# Designing an antibody Fv against a bacterial CdiA-CT RNase A domain

The target is a CdiA-CT RNase A domain-containing protein from Microcoleaceae.

Target sequence (residues named without a prefix): MTDFTNITPGGGLTAHESAGGHTLARHVDLTETELANRLATQITLPRASSFLNREIAEQAISDAINANQTQITNWLSGNSSRLQINHTATNPIGVTLTRGAPSTVPDHNLQILFRRDSTLRLGYYILTAYPEP

Starting Fv (heavy chain H: and light chain L:, each numbered sequentially): VH: DVQLQESGPSLVKPSQTLSLTCSVTGDSIADQDWSWIRKFPGNRLEYMGFVDEYDLGYYNPSLKSRISITRDTSKNQYYLDLNSVTTEDTATYYCANLDKGYWGQGTLVTVSA VL: DIVLTQSPATLSVTPGNSVSLSCRASQSVNNNLHWYQQKSHESPRLLIKYASKSLSGIPSRFSGSGSGTDFTLSINSVETEDFGMYFCQQFLTESLTFGGGTKLEIK

A model of the two together, with the target as the first chain:
């Protein structure tokens, strides 16, 4: 068994961001005002969300990757350029502001979008990850 | 000034794939959402979908089995592919950035045997 | 899908008079509605954001009102350059939709 998805607090998401990811910049430690501003500037975006902080984001993403190892391994043996997985956490991991709603709601679910990159040791990087209700 | 320009065939036969290009000048496409909209005879507008900054496509459910919207940031272009067209796909096709209010001039595509 | 119903389909007006164009949504979209103008041989032009917000470069005679399901675009003292099609567009969800349009024409 191979755990090729070790994302630990303080380290893992930075490496993926350097490879081209946007999780830290767009989905970690954002205020409700910052989420509302994102909705105000992107009318195609029905929701804006943020993990509560970086430590929670990295732990939740690591848990999601470990829970979906078979799907990721099967994807890596194929040709598709991207993979999307989801996962449900036991405790709240973030908040979501939905367009038209007065305030955020807590999130227990997350999505991870992977991008294939054969130049990397993992064969991929995390393009984005975000919580959702 | 930002300009969007649609290009592609003006006539497509039924059952073929309609392929259009939007060339964007004056702004980078890399960090924004880029849409396709079409206007049918009779002035009805239909939102077809968009591609986001992550290269994910979001499509009108009525089209989602036939449509693909993709981009090439190195060329500053994005694309529409609509498969298995019929005469009902005859329309003027616009590329647009709805957040910024940018629209192309539109290109008429006729689907005819 | 959220259906937007615009009325009237055609509105004939003498320049100098004021008009109101209606857009009704099949369910509440709160203020997530834009208004567009499309003149002959031109691309659509954004007039009003978020039901009522003004835009730089749009004449002040254009204003929007309403929220929820009922929206109005008002044009005070119509000018000859204002004739054309007007569309409302909702963006509450990623399934964006447009209204059927109102044609504003010279009486």

All structures and effects on binding described here are computed, and none has been tested by experiment.

## Trial 1: L:Tyr50→Arg

L:Tyr50, in CDR-L2, rests against Ala40 in a target helix and hydrogen-bonds to its backbone. Can arginine do the same job?

The modelled interface deteriorates sharply, and the starting design remains the incumbent. The variant cannot be placed reliably on the target, so its contacts are unknown. Arginine can donate hydrogen bonds, but it may be a poor substitute for a flat ring, and it brings positive charge to an arginine-rich site.

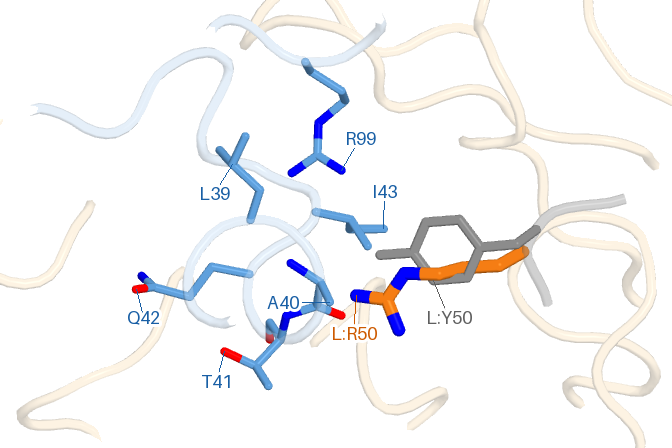
L:Tyr50→Arg is overlaid on the earlier design's pose near Ala40 and Ile43, with the old side chain gray, the new one orange and target residues blue. In every panel, a dashed line is a polar contact in that particular model; the text counts only contacts that most of the models share.

## Trial 2: H:Tyr54→Asp and L:Glu94→His

H:Tyr54, in CDR-H2, lies against His22 and the strand residues Leu113, Leu127 and Thr128. L:Glu94, in CDR-L3, touches Pro46. What happens when one loop gains an acid and the other gives one up?

The modelled interface improves, and this variant becomes the incumbent. H:Asp54 hydrogen-bonds to His22, bonds to Arg82 through its own backbone and still touches both leucines. L:His94 keeps the Pro46 contact and adds a hydrogen bond to the Thr44 backbone, while L:Asn32 gains one to Arg99. Better polar pairing is a plausible explanation, though neither swap can be credited alone.

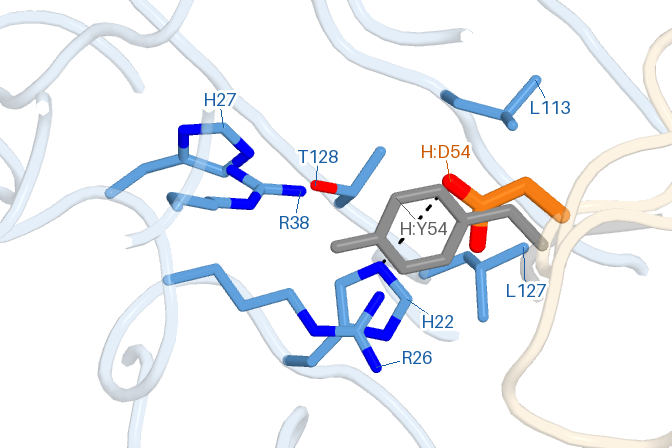
H:Tyr54→Asp is shown with His22, Arg26, Leu113, Leu127 and Thr128.

## Trial 3: L:Leu92→Val

L:Leu92, in CDR-L3, leans on Arg99 in a target loop. Does it matter if this hydrophobic side chain becomes one carbon smaller?

The predicted effect is negative. L:Val92 only grazes Arg99 and Pro46, and although L:Leu96 now meets Thr44, L:His94 loses its bond to the Thr44 backbone. Valine branches close to the main chain and probably lacks the reach to lie along the arginine.

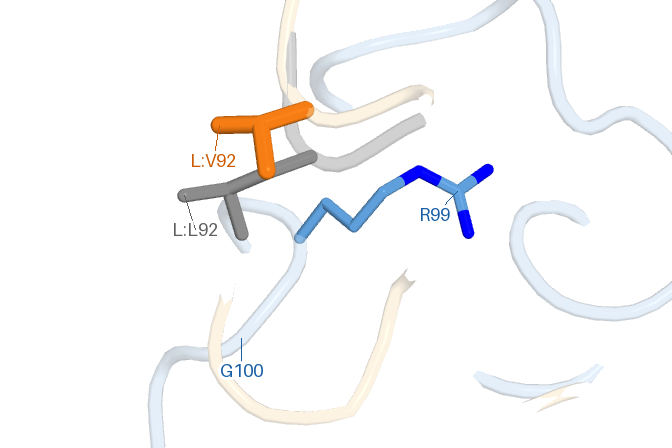
L:Leu92→Val is shown beside Arg99 and Gly100.

## Trial 4: H:Asp99→Gly and L:Asn32→Gly

H:Asp99, in CDR-H3, contacts Gln42 and hydrogen-bonds to the Ile43 backbone. L:Asn32, in CDR-L1, sits against Arg99 and hydrogen-bonds to it. How does the Fv fare without these two side chains?

By the model, it is far less likely to bind, and no dependable arrangement of the complex emerges. The glycines remove polar groups facing two separate target loops and may also loosen the binder's own loops. Either swap, or both, could be responsible.

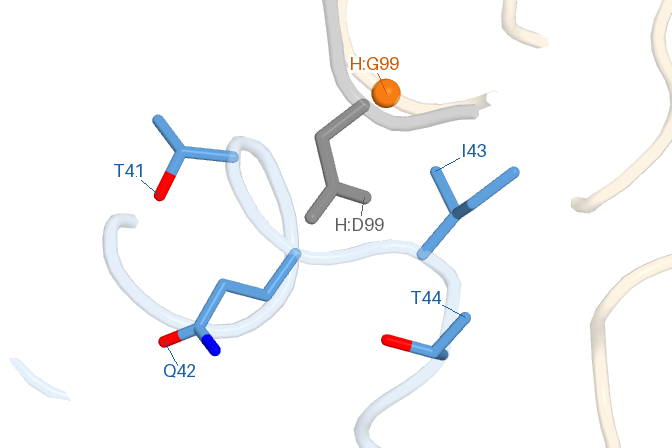
H:Asp99→Gly is superimposed on the earlier design's pose beside Thr41, Gln42, Ile43 and Thr44.

## Trial 5: H:Asp33→Asn

H:Asp33, in CDR-H1, touches Thr44 and hydrogen-bonds to both Gln42 and Thr44. What comes of keeping its shape while removing its charge?

The swap is computed to be favorable, and H:Asn33 joins the incumbent. It keeps both hydrogen bonds, though it sits less closely against Thr44 and L:His94 loses its bond to that residue's backbone. The contacts alone do not explain the gain. Both partners are neutral, so an amide may satisfy them without the cost of taking a carboxylate out of water.

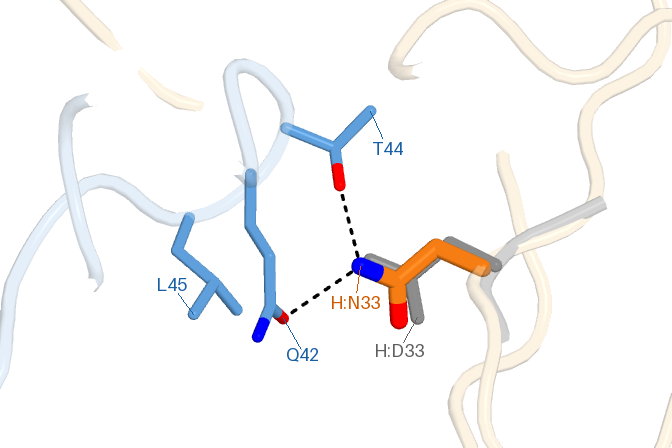
H:Asp33→Asn is shown with Gln42, Thr44 and Leu45.

## Trial 6: L:Asn32→Pro

L:Asn32 still lies against Arg99 and shares a hydrogen bond with it. Would a rigid proline suit this spot in CDR-L1?

The predicted effect is strongly negative, and the model finds no trustworthy placement for the Fv. Proline's side chain cannot hydrogen-bond, and its ring restricts the backbone. Together with the glycine variant in trial 4, this suggests that the asparagine matters for its bond to Arg99, for the loop's shape, or for both.

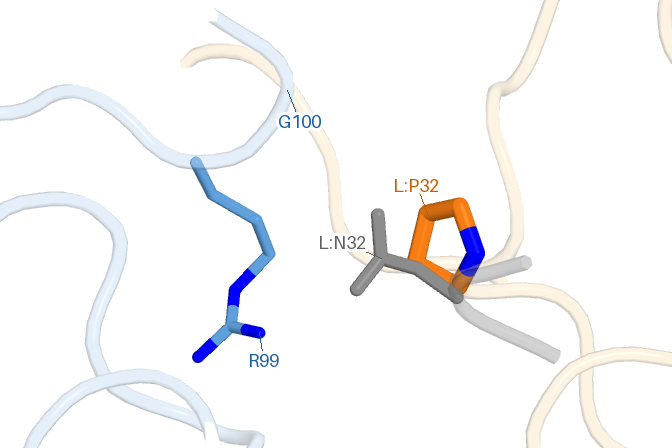
L:Asn32→Pro is shown next to Arg99 and Gly100.

## Trial 7: H:Asp54→Tyr and L:Ser54→Leu

In the incumbent, H:Asp54 hydrogen-bonds to His22, forms a salt bridge with Arg26 and touches Leu127 and Thr128. L:Ser54, in CDR-L2, has no lasting contact with the target. What does restoring the tyrosine do alongside this new leucine?

The modelled interface deteriorates. H:Tyr54 covers His22, Leu113, Leu127 and Thr128, hydrogen-bonds to Arg26 and Thr128, and bonds to Arg82 through its backbone, while L:Leu54 stays clear of the target. The salt bridge is gone, however, as are the H:Asn33 bond to Gln42 and the H:Leu56 contact with Leu113. In line with trial 2, a small acid seems to suit this basic patch better than a ring, although the light-chain swap may contribute.

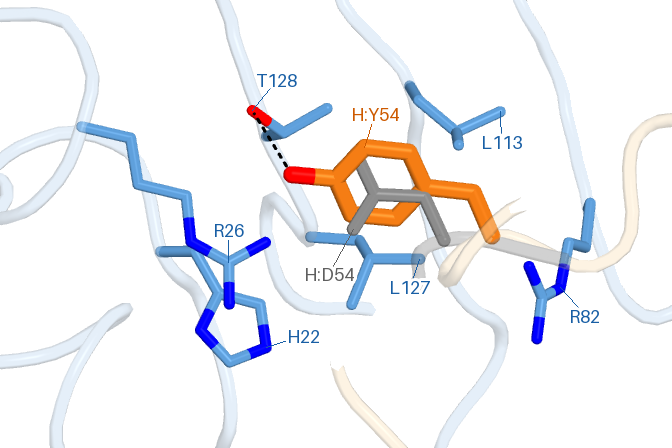
H:Asp54→Tyr is shown among His22, Arg26, Arg82, Leu113, Leu127 and Thr128.

## Trial 8: L:Phe91→Leu

L:Phe91, in CDR-L3, presses against both Ile43 and Arg99, and its backbone hydrogen-bonds to Arg99. Is any sizable hydrophobic residue enough here?

Leucine is computed to be unfavorable. It merely brushes both partners and loses the hydrogen bond, while neighboring L:Leu92 trades Arg99 for Gly100. The broad phenyl ring probably spans the two target loops in a way that leucine cannot.

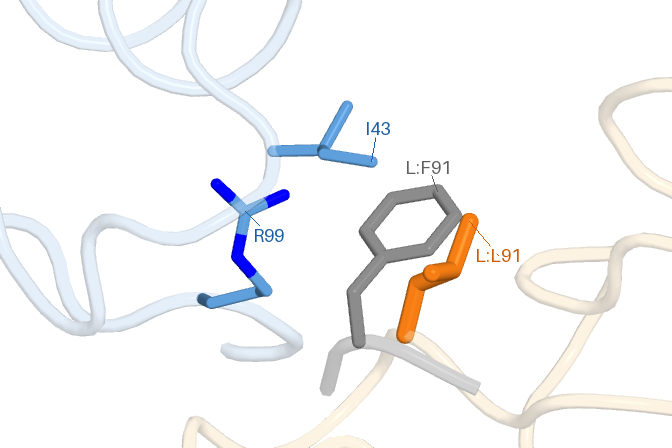
L:Phe91→Leu is shown with Ile43 and Arg99.

## Trial 9: L:Ser95→Pro

L:Ser95 sits in CDR-L3 and makes no persistent contact with the target. Can a proline matter at such a position?

The modelled interface improves greatly, and L:Pro95 is carried into the incumbent. The proline also stays off the target, but contacts shift elsewhere. H:Phe50 gains Leu45, H:Asp99 bonds to the Thr44 backbone, and H:Asn33 rests against Thr44 in place of hydrogen-bonding to it. The H:Leu98 contact with Ile43 and the L:Asn30 bond to the Gly100 backbone disappear.

The effect appears to be indirect. Proline is common at this position in kappa light chains, where it helps set the shape of CDR-L3, so it may stabilize a conformation that fits the target.

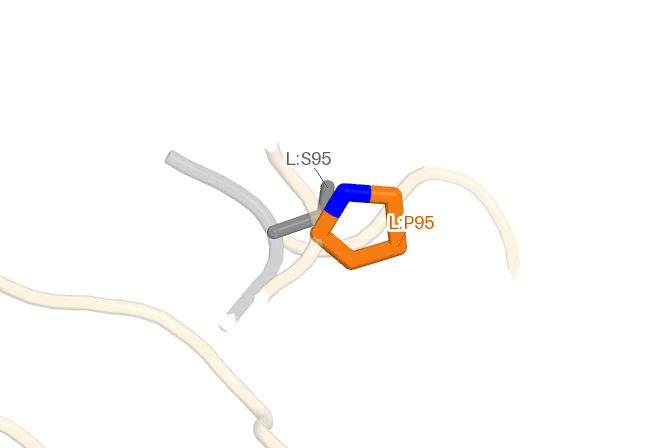
L:Ser95→Pro is shown, with no target residue close enough to be drawn.

## Trial 10: H:Glu53→Ala and H:Asp99→Gln

H:Glu53, in CDR-H2, lies along Arg26 and forms salt bridges with the helix residues Arg26 and Arg38. H:Asp99 now touches Gln42 and hydrogen-bonds to the Ile43 backbone and to both the backbone and side chain of Thr44. What follows when both acids become neutral?

The variant is much less likely to bind, by the model. H:Ala53 hardly reaches His22 or Arg26. H:Gln99 shifts toward Thr41 and bonds to the Gln42 and Ile43 backbones, letting go of Thr44. H:Asp54 bridges to Arg26 but loses His22, and L:Tyr50 loses a contact it had acquired with Ile43. The missing salt bridges and the weaker hold on Thr44 may both count.

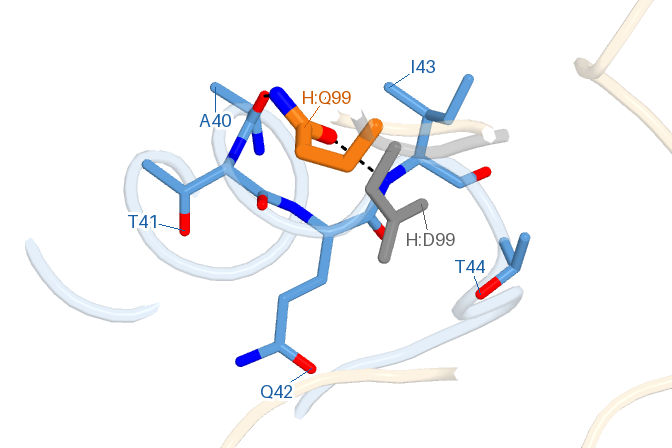
H:Asp99→Gln is shown along the stretch from Ala40 to Thr44.

## Trial 11: H:Glu53→Trp and H:Asp99→Glu

Again H:Glu53 starts out paired with Arg26 and Arg38, and H:Asp99 with the loop from Gln42 to Thr44. How do an aromatic ring at the first position and a longer acid at the second compare?

The pair is computed to be unfavorable. H:Trp53 lies against Arg26 but can form neither salt bridge, and H:Asp54 loses touch with Leu127. H:Glu99 keeps the aspartate's hydrogen bonds and makes closer contact with Ile43 and Thr44. The lost charge at H:53 is therefore the likelier cause, though glutamate at H:99 is not tested alone.

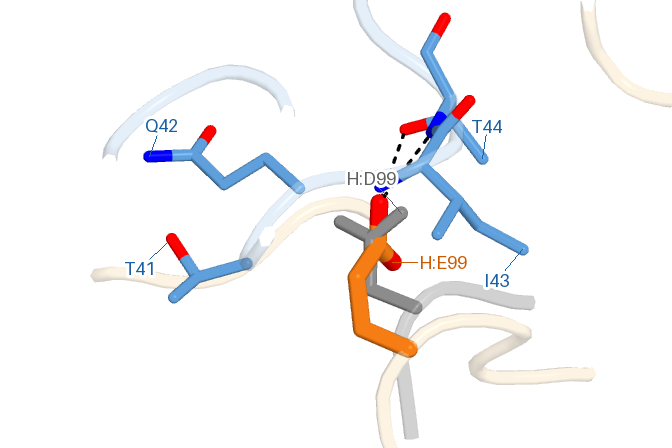
H:Asp99→Glu is shown with Thr41, Gln42, Ile43 and Thr44.

## Trial 12: H:Asp99→Asn

H:Asp99 offers its carboxylate to the Ile43 backbone and to Thr44. Does the acid-to-amide swap of trial 5 behave the same way here?

Here the predicted effect is negative. H:Asn99 touches Thr41 and Gln42 and keeps the Ile43 bond, but loses its bonds to Thr44. H:Asn33 regains a Thr44 bond, while H:Phe50 loses Leu45 and L:Tyr50 loses Ile43. A carboxylate has two accepting oxygens and an amide only one, which may be why aspartate and glutamate hold Thr44 while asparagine and glutamine do not.

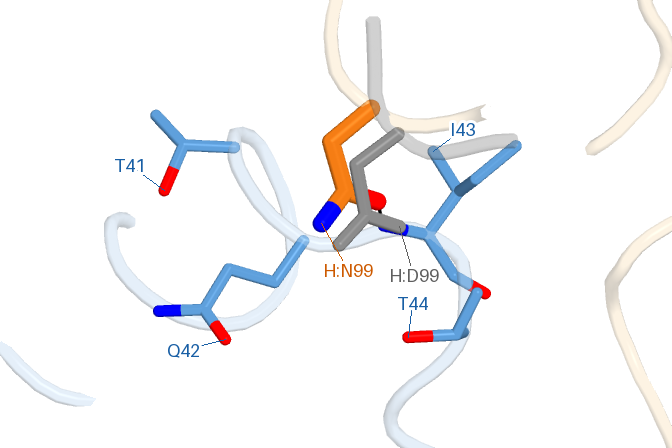
H:Asp99→Asn is shown beside the segment from Thr41 to Thr44.

## Trial 13: H:Ser35→Asn

H:Ser35, at the end of CDR-H1, is only just in contact with Thr44. What does a somewhat larger polar side chain change?

The predicted effect is about neutral, and the incumbent keeps its serine. H:Asn35 likewise only skims Thr44, apparently adding nothing the target can use.

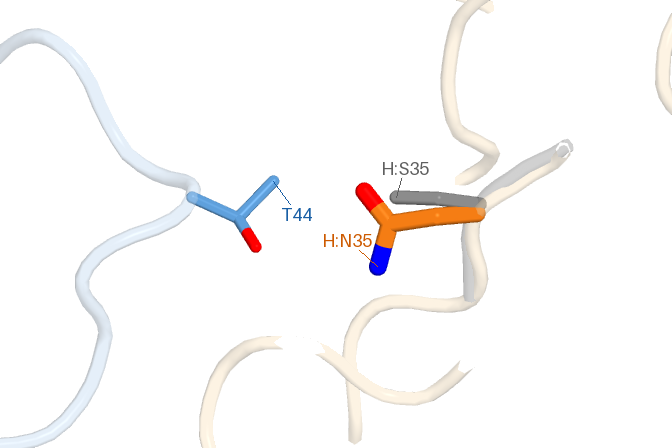
H:Ser35→Asn is shown near Thr44.

## Trial 14: H:Phe50→Ile and L:Tyr50→Arg

H:Phe50, in CDR-H2, covers Thr44 and Leu45. L:Tyr50 bonds to the Ala40 backbone and rests on Ile43. What happens when both rings are replaced?

The modelled interface deteriorates, and neither swap is kept. H:Ile50 retains Thr44 but not Leu45. Unlike in trial 1, the complex can be modelled, and L:Arg50 preserves the Ala40 bond while losing Ile43. H:Asn33 also loses hold of Gln42 and Thr44, and new CDR-H2 contacts with Arg26, Pro46 and Tyr130 do not compensate. Reduced hydrophobic cover of the target loop is a likely cause, though the two swaps' shares cannot be separated.

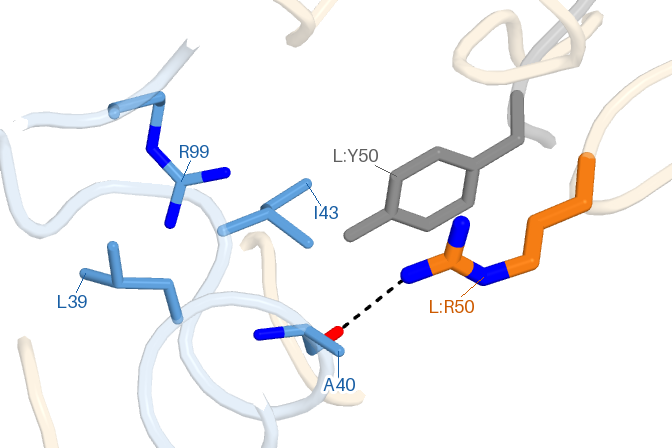
L:Tyr50→Arg is shown with Leu39, Ala40, Ile43 and Arg99.

## The resulting design

The best design overall is the incumbent from trial 9, carrying H:Asp33→Asn, H:Tyr54→Asp, L:Glu94→His and L:Ser95→Pro. Its interface is modelled with confidence, and it is predicted to be far more likely to bind than the starting Fv.

Final sequence: VH: DVQLQESGPSLVKPSQTLSLTCSVTGDSIADQNWSWIRKFPGNRLEYMGFVDEDDLGYYNPSLKSRISITRDTSKNQYYLDLNSVTTEDTATYYCANLDKGYWGQGTLVTVSA VL: DIVLTQSPATLSVTPGNSVSLSCRASQSVNNNLHWYQQKSHESPRLLIKYASKSLSGIPSRFSGSGSGTDFTLSINSVETEDFGMYFCQQFLTHPLTFGGGTKLEIK

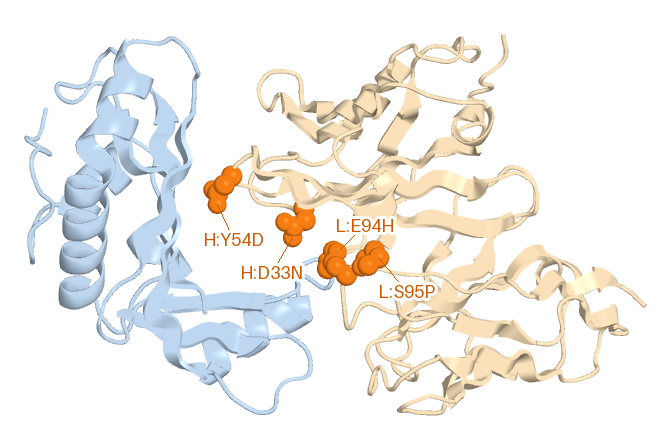
The whole final complex shows the target in pale blue, the binder in pale orange and the side chains that differ from the start as orange spheres.

## What this target wants from a binder

Along the loop from Gln42 to Pro46, the predictions favor a carboxylate at H:99 to accept hydrogen bonds and a neutral amide at H:33. Aromatic rings at H:50, L:50 and L:91 cover Ile43, Thr44 and Leu45, while L:His94 meets Pro46 and the Thr44 backbone. Around Arg99, they favor L:Asn32, L:Phe91 and the reach of L:Leu92. Proline at L:95 is strongly favored, probably for shaping CDR-L3.

On the basic surface, the favored designs present acids: H:Glu53 to Arg26 and Arg38, and H:Asp54 near His22 and Arg26, although those two positions were changed only in paired swaps. H:Asp31 and H:Asp55 also form salt bridges, with Arg26 and Arg115, but were never varied.

The predictions argue against neutralizing H:53 or H:99, shrinking the hydrophobic residues beside Arg99, placing arginine at L:50, and putting proline or probably glycine at L:32.